# Side-chain replacements in an antibody Fv against a bacterial DNA-binding protein

The target was a bacterial DNA-binding protein, or one domain of it: MIEDNSWNWELRLLTRAEVEAIFGFPTRRYLEIVAGTGTGPIEIRIGRTVRYKASDVQAWIEQHRAARQP

Starting Fv, numbered sequentially along each chain: VH: QVQLVQSGAEVKKPGSSVKVSCKASGGTFSARPISWVRQAPGQGLEWMGGILSLIAIKNYAQKFQGRVTITADESTSTAYMELSSLRSEDTAVYYCARSGKGYSLGAMLVWGQGTTVTVSS VL: QSVLTQPPSVSEAPRQRVTISCSGSSSNIGSGNVNWYQQLPGKAPKLLIYYNDDRASGVSDRFSGSKSGTSASLAISGLQSEDEADYYCAASGRNIPAQVFGGGTQLTVL

Predicted starting complex, target first:
Amino acid sequence: MIEDNSWNWELRLLTRAEVEAIFGFPTRRYLEIVAGTGTGPIEIRIGRTVRYKASDVQAWIEQHRAARQP
Amino acid sequence: QVQLVQSGAEVKKPGSSVKVSCKASGGTFSARPISWVRQAPGQGLEWMGGILSLIAIKNYAQKFQGRVTITADESTSTAYMELSSLRSEDTAVYYCARSGKGYSLGAMLVWGQGTTVTVSS
Amino acid sequence: QSVLTQPPSVSEAPRQRVTISCSGSSSNIGSGNVNWYQQLPGKAPKLLIYYNDDRASGVSDRFSGSKSGTSASLAISGLQSEDEADYYCAASGRNIPAQVFGGGTQLTVL
């Protein structure tokens, strides 16, 4: 591990842009759209800042399978 | 299509270092994990370490901790693996591999052609 | 020693079906996902199966994967001579990109 402290990526907090880049969604701003309908991954809000735990995104993807490779 | 092109074969003496490059073409570079895997002659595959540069995460297999350094240069879409204090048992083919996205983040989807490193006295 | 255990070799006749087993633990297969790679002689590995049972693009439906508990299996039906290769299971745990490999299985088509 580059992080000698055994950092767990699945607990890493990600921005929407990072989630979209890493997991790959069908359209731009997909997370904004599903947030508006209440069907997206669990959000962590601190004021106006939105973050996602990598594990919550993985669980959401598993449940919905929307990020499956075409 | 996505391709990974690795640097050429190397012959090294024990105690020296080797740095292998892996240039990616096509697709997003920093958002995909890049792994390094080696294979000694007649042996199986061995994961050495990997990097996800978008969020600055690296992992090294314990066996190589302290001897391996994995880096990436986003501007050239190139990953590097440097192995120091070489021994004869480090003679192997070294592969880079890039993961996919979503369900294939944990898999090595695209592989480089391999770089043969020979360590001999 | 490889963390994941595979039989060193398997063999089967053309057009038959073979399975290759992969045994791990709760810390790898049990808590993660299994991938399968094919390595033809002299070639780089090629991804066959990811996420336990999903086929990579362009991989024949003769290849299938499964996972149960701390074990996984690759099945190859309709065996052909070009299937002669080494096959590796791998598991990704909680900490991407870290992965572990099995020792590999040499498939012979008699």
């Amino acid at each position: 591990m580059i992080e000698d402290n055994s950092w767990n990526w699945e607990l890493r907090l990600l921005t929407r842009a990072e989630v979209e880049a890493i997991f790959g969604f069908p359209t731009r701003r997909y997370l904004e759209i599903v947030a508006g309908t209440g069907t997206g991954p669990i959000e962590i809000r601190i004021g106006r800042t939105v973050r996602y735990k990598a594990s919550d995104v993985q669980a959401w993807i598993e449940q919905h399978r929307a990020a499956r490779q075409p | 299509q996505v391709q990974l092109v690795q640097s050429g074969a190397e012959v090294k003496k024990p105690g020296s270092s080797v740095k292998v490059s892996c240039k990616a073409s096509g697709g997003t570079f920093s958002a995909r994990p890049i792994s390094w895997v080696r294979q000694a002659p007649g042996q199986g595959l061995e994961w050495m370490g990997g990097i996800l540069s978008l969020i600055a995460i690296k992992n090294y297999a314990q066996k190589f901790q302290g001897r391996v350094t994995i880096t990436a240069d986003e501007s050239t879409s190139t990953a590097y693996m440097e192995l120091s204090s070489l021994r004869s048992e480090d003679t192997a083919v070294y592969y880079c591999a890039r993961s996919g996205k979503g369900y294939s983040l944990g898999a090595m989807l695209v592989w480089g052609q391999g770089t043969t490193v020979t360590v001999s006295s | 020693q490889s963390v994941l255990t595979q039989p060193p070799s398997v063999s089967e006749a053309p057009r038959q079906r073979v399975t290759i087993s992969c045994s791990g633990s709760s810390s790898n297969i049990g808590s993660g996902n299994v991938n399968w790679y094919q390595q033809l002689p002299g070639k780089a590995p090629k991804l066959l199966i990811y996420y336990n049972d999903d086929r990579a693009s362009g991989v024949s439906d003769r290849f299938s994967g499964s996972k149960s508990g701390t074990s996984a299996s690759l099945a190859i039906s309709g065996l052909q001579s070009e299937d002669e290769a080494d096959y590796y299971c791998a598991a990704s745990g909680r900490n991407i990109p870290a992965q572990v490999f099995g020792g590999g299985t040499q498939l012979t088509v008699l």

Binding was never measured; all structures and outcomes below were computed.

## VH I55V, VH L105G and VL Y51N

For binding to the target, these replacements were predicted to be highly detrimental. In the starting baseline, VH I55 lay among target W9, R12, L14, E18 and I22, VH L105 covered target I22 and F23, and VL Y51 hydrogen-bonded to target E62. The mutant could not be placed reliably. Shrinking all three side chains probably removed too much contact.

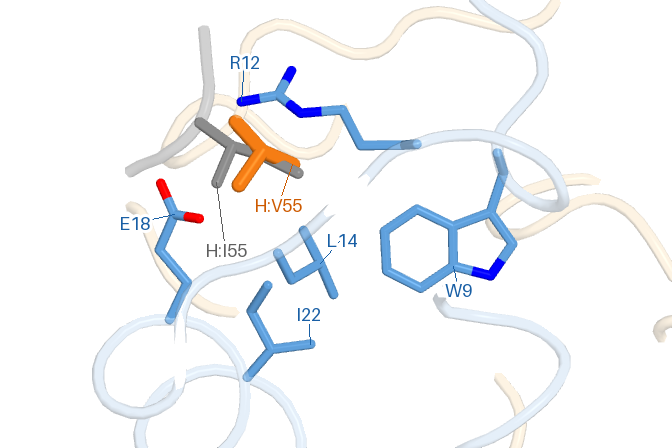
VH I55V, with the old side chain gray, the new one orange, and target W9, R12, L14, E18 and I22 blue. The close-ups each come from a single predicted structure, whose polar contacts are dashed; only those that persist from model to model count as bonds in the text.

## VL P97L

Due to VL P97L, the modelled interaction was reinforced, and this mutant became the baseline. Neither residue at this CDR-L3 position touched the target consistently, so contacts did not explain the gain. Removing proline's backbone constraint may have let the loop settle differently.

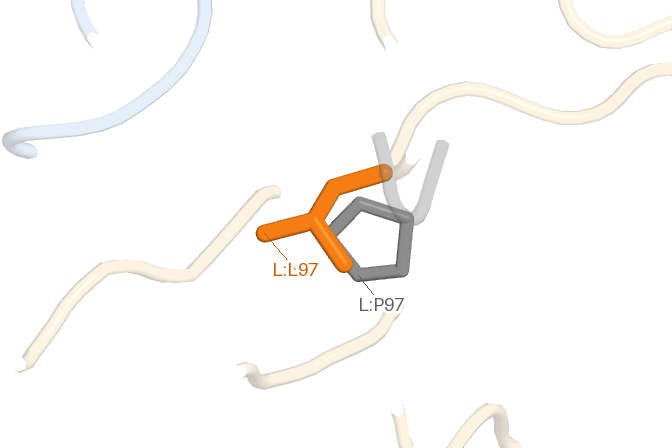
VL P97L, with no target residue near enough to show.

## VH K58R, L105M and M108L

Carrying these replacements, the Fv was predicted to bind more readily, and all three entered the baseline. VH K58 had no persistent contact, whereas R58 lay against target I2, formed a salt bridge with target D4 and paired its backbone with target E3 and N5. Nearby VH A56 also engaged this N-terminal loop. VH M105 retained target F23 and exchanged I22 for W9, while VH position 108 made no lasting contact either way. Individual contributions were unresolved.

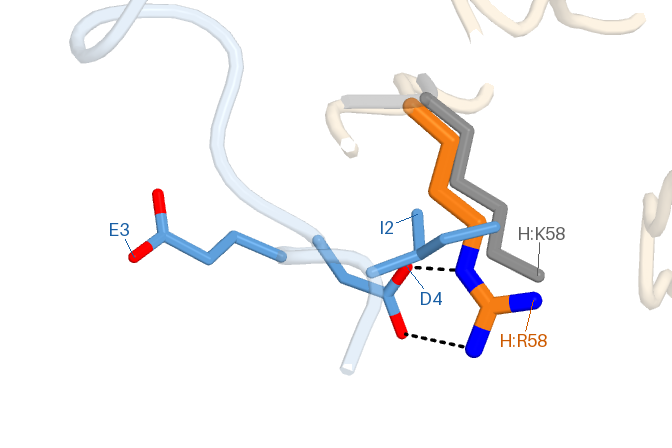
VH K58R beside target I2, E3 and D4.

## VL R94K

With VL R94K, the Fv was expected to bind about as tightly, and the baseline was kept. Both cationic side chains rested against target E10. Lysine added a salt bridge there, while VH I55 lost its packing against target R12.

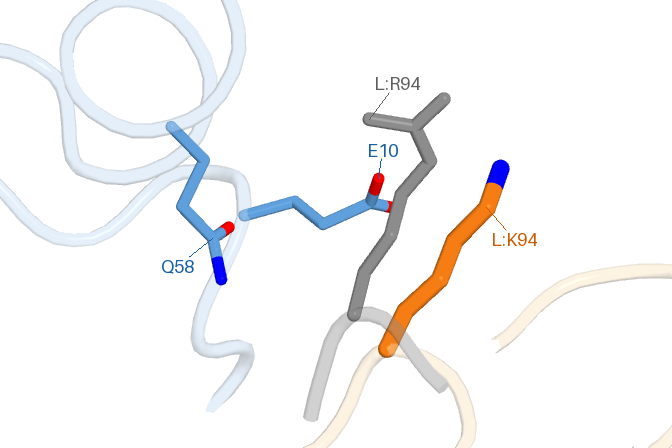
VL R94K near target E10 and Q58.

## VH I55V, VH A56L and VL I96R

This combination was evaluated for binding, and the prediction was strongly unfavorable. In the baseline, VH I55 contacted target W9, R12, L14 and I22, VH A56 met target I2 and E3, and VL I96 leaned on target W9. No dependable complex emerged for the mutant. Reduced packing by valine, crowding by leucine or a new charge at a nonpolar contact could each have contributed.

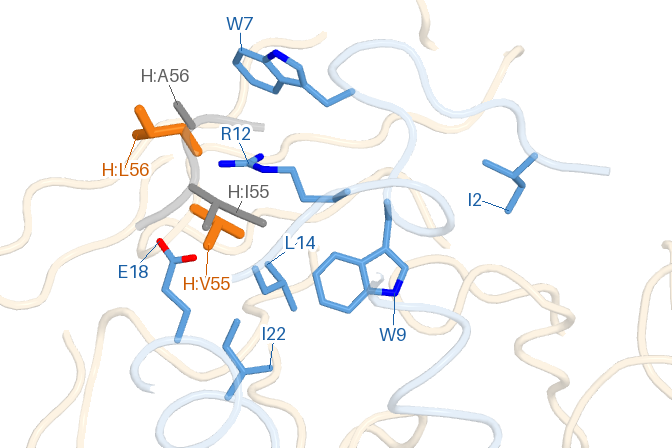
VH I55V and A56L among target I2, W7, W9, R12, L14, E18 and I22.

## VH R58E, Y103E and M105E

Our calculations indicated that these replacements strongly disfavored complex formation. VH R58 had paired with target D4, VH Y103 had lain against target F25, I61 and R65, and VH M105 against target W9 and F23. The mutant's binding geometry was uncertain, but glutamate would plausibly repel D4 and be costly to bury against the nonpolar residues.

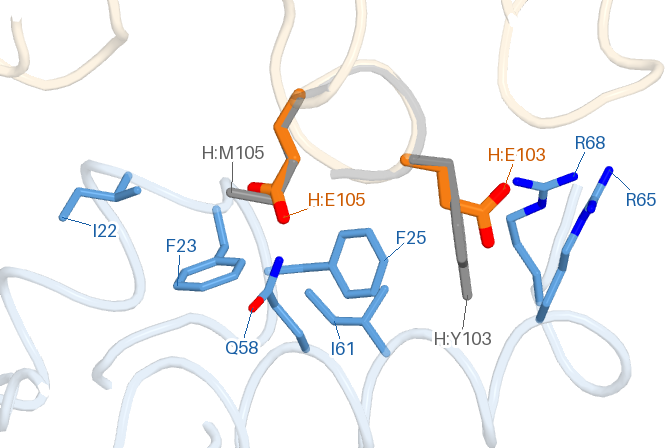
VH Y103E and M105E laid onto the baseline pose, with target I22, F23, F25, Q58, I61, R65 and R68.

## VH L52I, VH R58N and VL Y51N

For predicted binding, this set was severely detrimental. VH I52 kept leucine's contact with target W9 and added I22. However, VH N58 lost arginine's hold on target residues 2–5, and VH A56 disengaged too. VL N51 lacked tyrosine's hydrogen bond to target E62 and only grazed R65. Losses at two separate sites apparently outweighed the added packing.

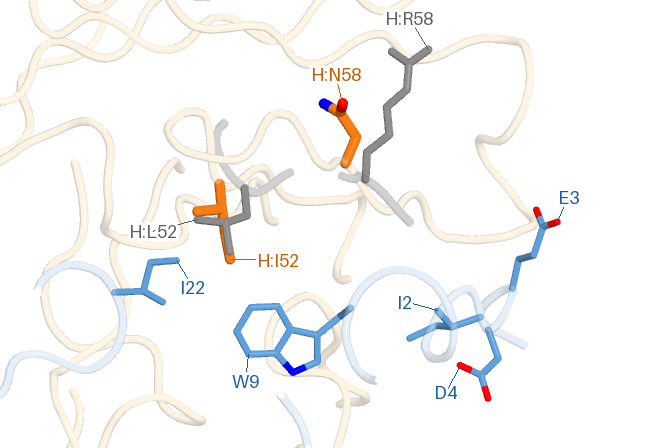
VH R58N and L52I with target I2, E3, D4, W9 and I22.

## VH R58I

The modelled interaction was essentially undisturbed by VH R58I, and the baseline retained arginine. Isoleucine only brushed target D4 and N5; the salt bridge, the backbone pairing and the VH A56 contacts all disappeared. That grip therefore seemed dispensable, pointing to VL Y51N or VH L52I in the preceding mutant, although asparagine at VH 58 was not tested alone.

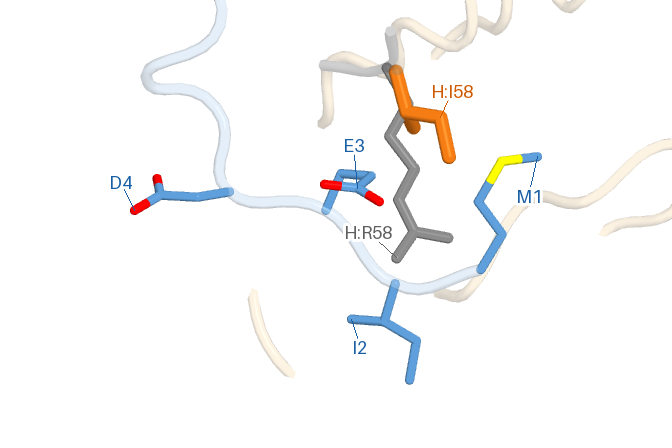
VH R58I beside target M1, I2, E3 and D4.

## VH I55Y, VH A56M and VL Y51N

Bearing these replacements, the Fv was predicted to bind far less readily. Its position on the target could not be established. The larger side chains may not have fitted where VH I55 met target W9, L14 and I22 and VH A56 met target I2. VL Y51's contacts with target E62 and R65 were probably forfeited as well.

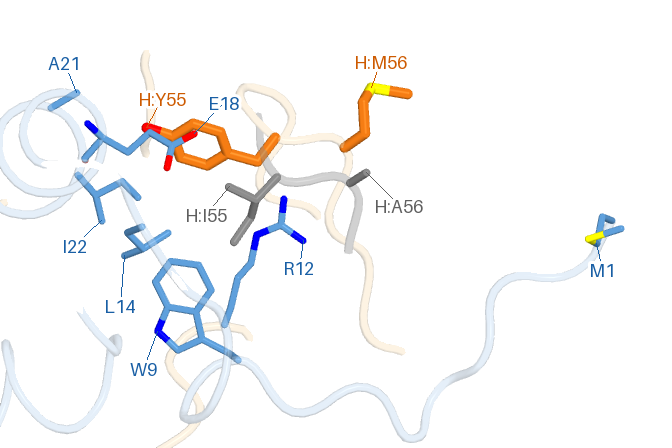
VH I55Y and A56M with target M1, W9, R12, L14, E18, A21 and I22.

## VH L52W, VH N59T and VL Y51L

With these replacements, the Fv was expected to bind much less tightly. VH W52 reached target W7 and I22 in addition to W9, and VH T59 exchanged target S6 for D4 and N5. Meanwhile, VL L51 lost target E62 and R65, VH I55 lost target L14, and VH A56 shifted from target I2 and E3 to M1. The new contacts apparently did not compensate for those displaced.

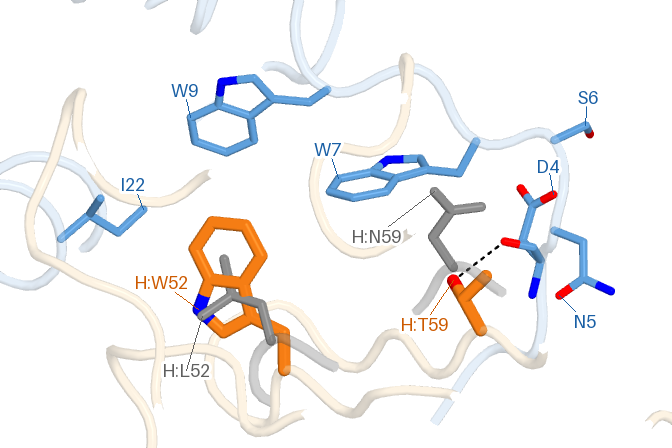
VH L52W and N59T with target D4, N5, S6, W7, W9 and I22.

## VH L52F, G102P and Y103F

When this mutant was evaluated, the computed effect on binding was markedly unfavorable. No trustworthy arrangement was found. Previously, VH L52 touched target W9, VH G102 paired its backbone with target F23, and VH Y103 hydrogen-bonded to the backbone of target I61 and R65. Proline lacks an amide hydrogen and restricts loop shape, making it a plausible but unproven cause.

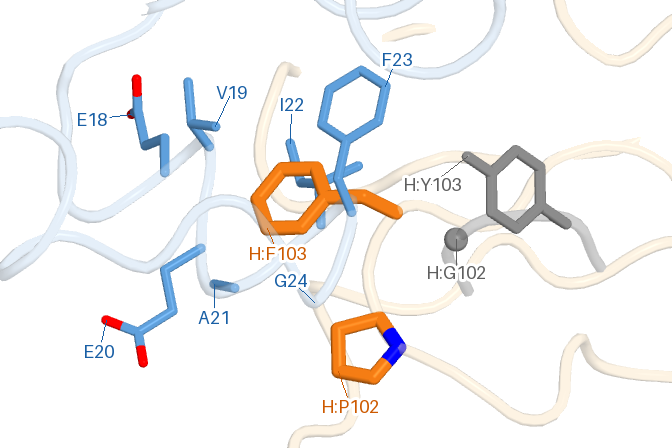
VH Y103F and G102P laid onto the baseline pose, with target E18 through G24.

## VH Y103F

Our calculations indicated that VH Y103F alone was roughly neutral toward complex formation, and it was not adopted. Phenylalanine gave up tyrosine's hydrogen bonds and its contact with target F25, but lay against target I61, E62 and R65. The ring thus seemed sufficient, implicating VH G102P, L52F or their combination in the preceding result.

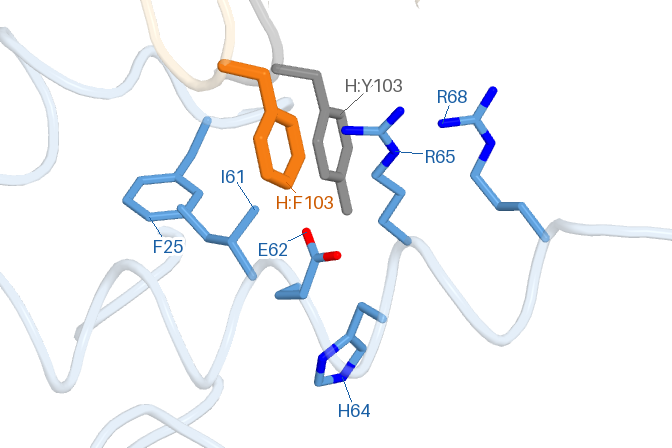
VH Y103F among target F25, I61, E62, H64, R65 and R68.

## VH I51M

For binding to the target, VH I51M was computed to be detrimental. Isoleucine had contacted target I2, whereas methionine made no lasting contact. Because other I2 contacts had been lost without penalty, the branched side chain may also have supported the shape of CDR-H2.

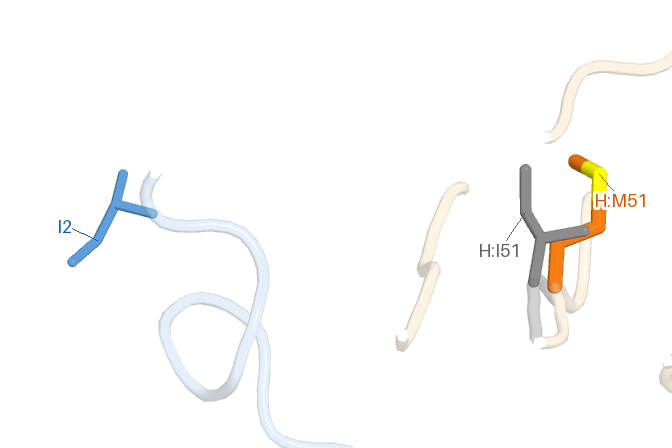
VH I51M near target I2.

## VH S99T, VH G106E and VL R94K

Due to these replacements, the predicted interaction was reinforced, and all three joined the baseline. VH E106 formed a hydrogen bond to target Q58, where glycine had offered no contact. VL K94 stayed against target E10, VH position 99 remained without a regular partner, and VL Y51 lost its bond to target E62. Since VL R94K alone had been neutral, the new polar contact was the likeliest explanation, though it was not isolated.

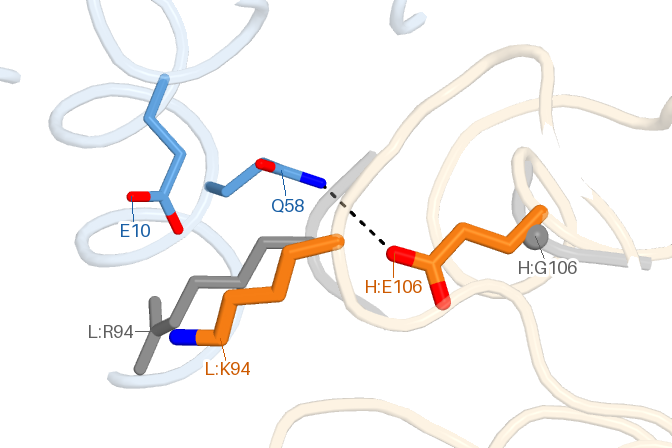
VL R94K and VH G106E with target E10 and Q58.

## VH M105I, VL D54W and VL K94M

So modified, the Fv was predicted to bind much less readily than the new baseline. VL W54 traded aspartate's salt bridge with target R65 for packing against R65 and Q69. VL M94 left target E10 for W9 and Q58, and VH E106 lost its bond to that glutamine. VH I105 kept target F23 and added I22. Extra nonpolar contact seemed a poor substitute for complementary charges, even with VL Y51 again bonded to target E62.

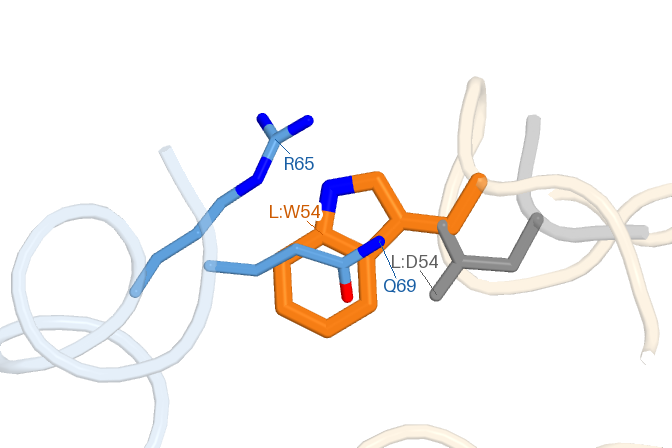
VL D54W beside target R65 and Q69.

## VH N59T, VL Y51M and VL I96P

With this combination, the Fv was expected to bind far less tightly. In the baseline, VH N59 hydrogen-bonded to target N5 and touched W7, VL Y51 lay against target R65, and VL I96 contacted target W7 and W9. The mutant had no well-defined binding mode. Proline may have distorted CDR-L3 beside the tryptophans, but either accompanying replacement could also have been responsible.

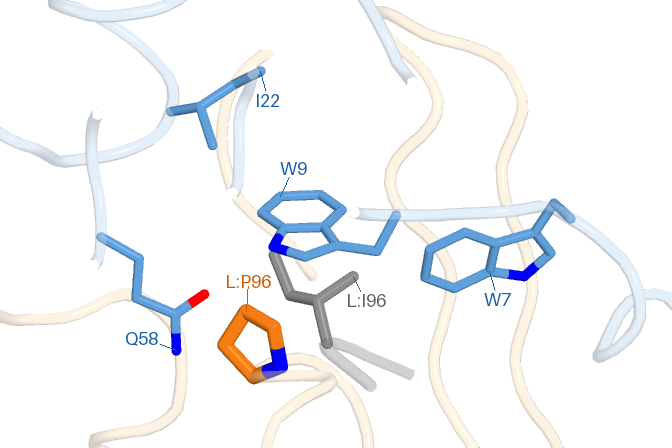
VL I96P with target W7, W9, I22 and Q58.

## Retained replacements: VH K58R, S99T, L105M, G106E and M108L; VL R94K and P97L

The best design was the baseline established by VH S99T, VH G106E and VL R94K. Its predicted binding was far better than that of the starting Fv, and its interface was modelled with moderate confidence.

Final Fv: VH: QVQLVQSGAEVKKPGSSVKVSCKASGGTFSARPISWVRQAPGQGLEWMGGILSLIAIRNYAQKFQGRVTITADESTSTAYMELSSLRSEDTAVYYCARTGKGYSMEALLVWGQGTTVTVSS VL: QSVLTQPPSVSEAPRQRVTISCSGSSSNIGSGNVNWYQQLPGKAPKLLIYYNDDRASGVSDRFSGSKSGTSASLAISGLQSEDEADYYCAASGKNILAQVFGGGTQLTVL

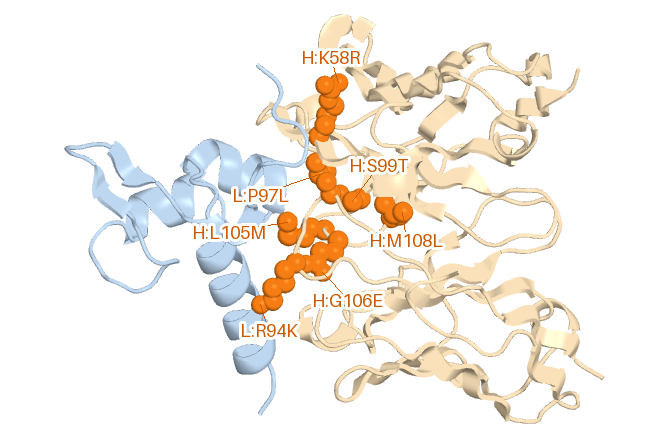
The final complex, with the target pale blue, the Fv pale orange and side chains differing from the start as orange spheres.

The predictions favored medium-sized nonpolar side chains over the target's hydrophobic surface: VH L52, L54 and I55 around target I22, VH M105 on target F23, and VL I96 and L97 at the target's W7/W9 pair. They also favored keeping VH G102 for backbone pairing, an aromatic ring at VH 103 against target I61 and R65, and isoleucine at VH 51.

Around this core, the preferred partners were polar: VL D53 and D54 for target R65, VH E106 for target Q58, and either lysine or arginine at VL 94 for target E10. The VH R58 salt bridge and the VH Y103 hydroxyl appeared optional.

The predictions disfavored resizing VH I55, replacing VL Y51, placing charges at nonpolar contacts, trading charge pairs for hydrophobic bulk, and introducing proline at VH 102 or VL 96. Each of these cautions was inferred from mutants carrying several replacements.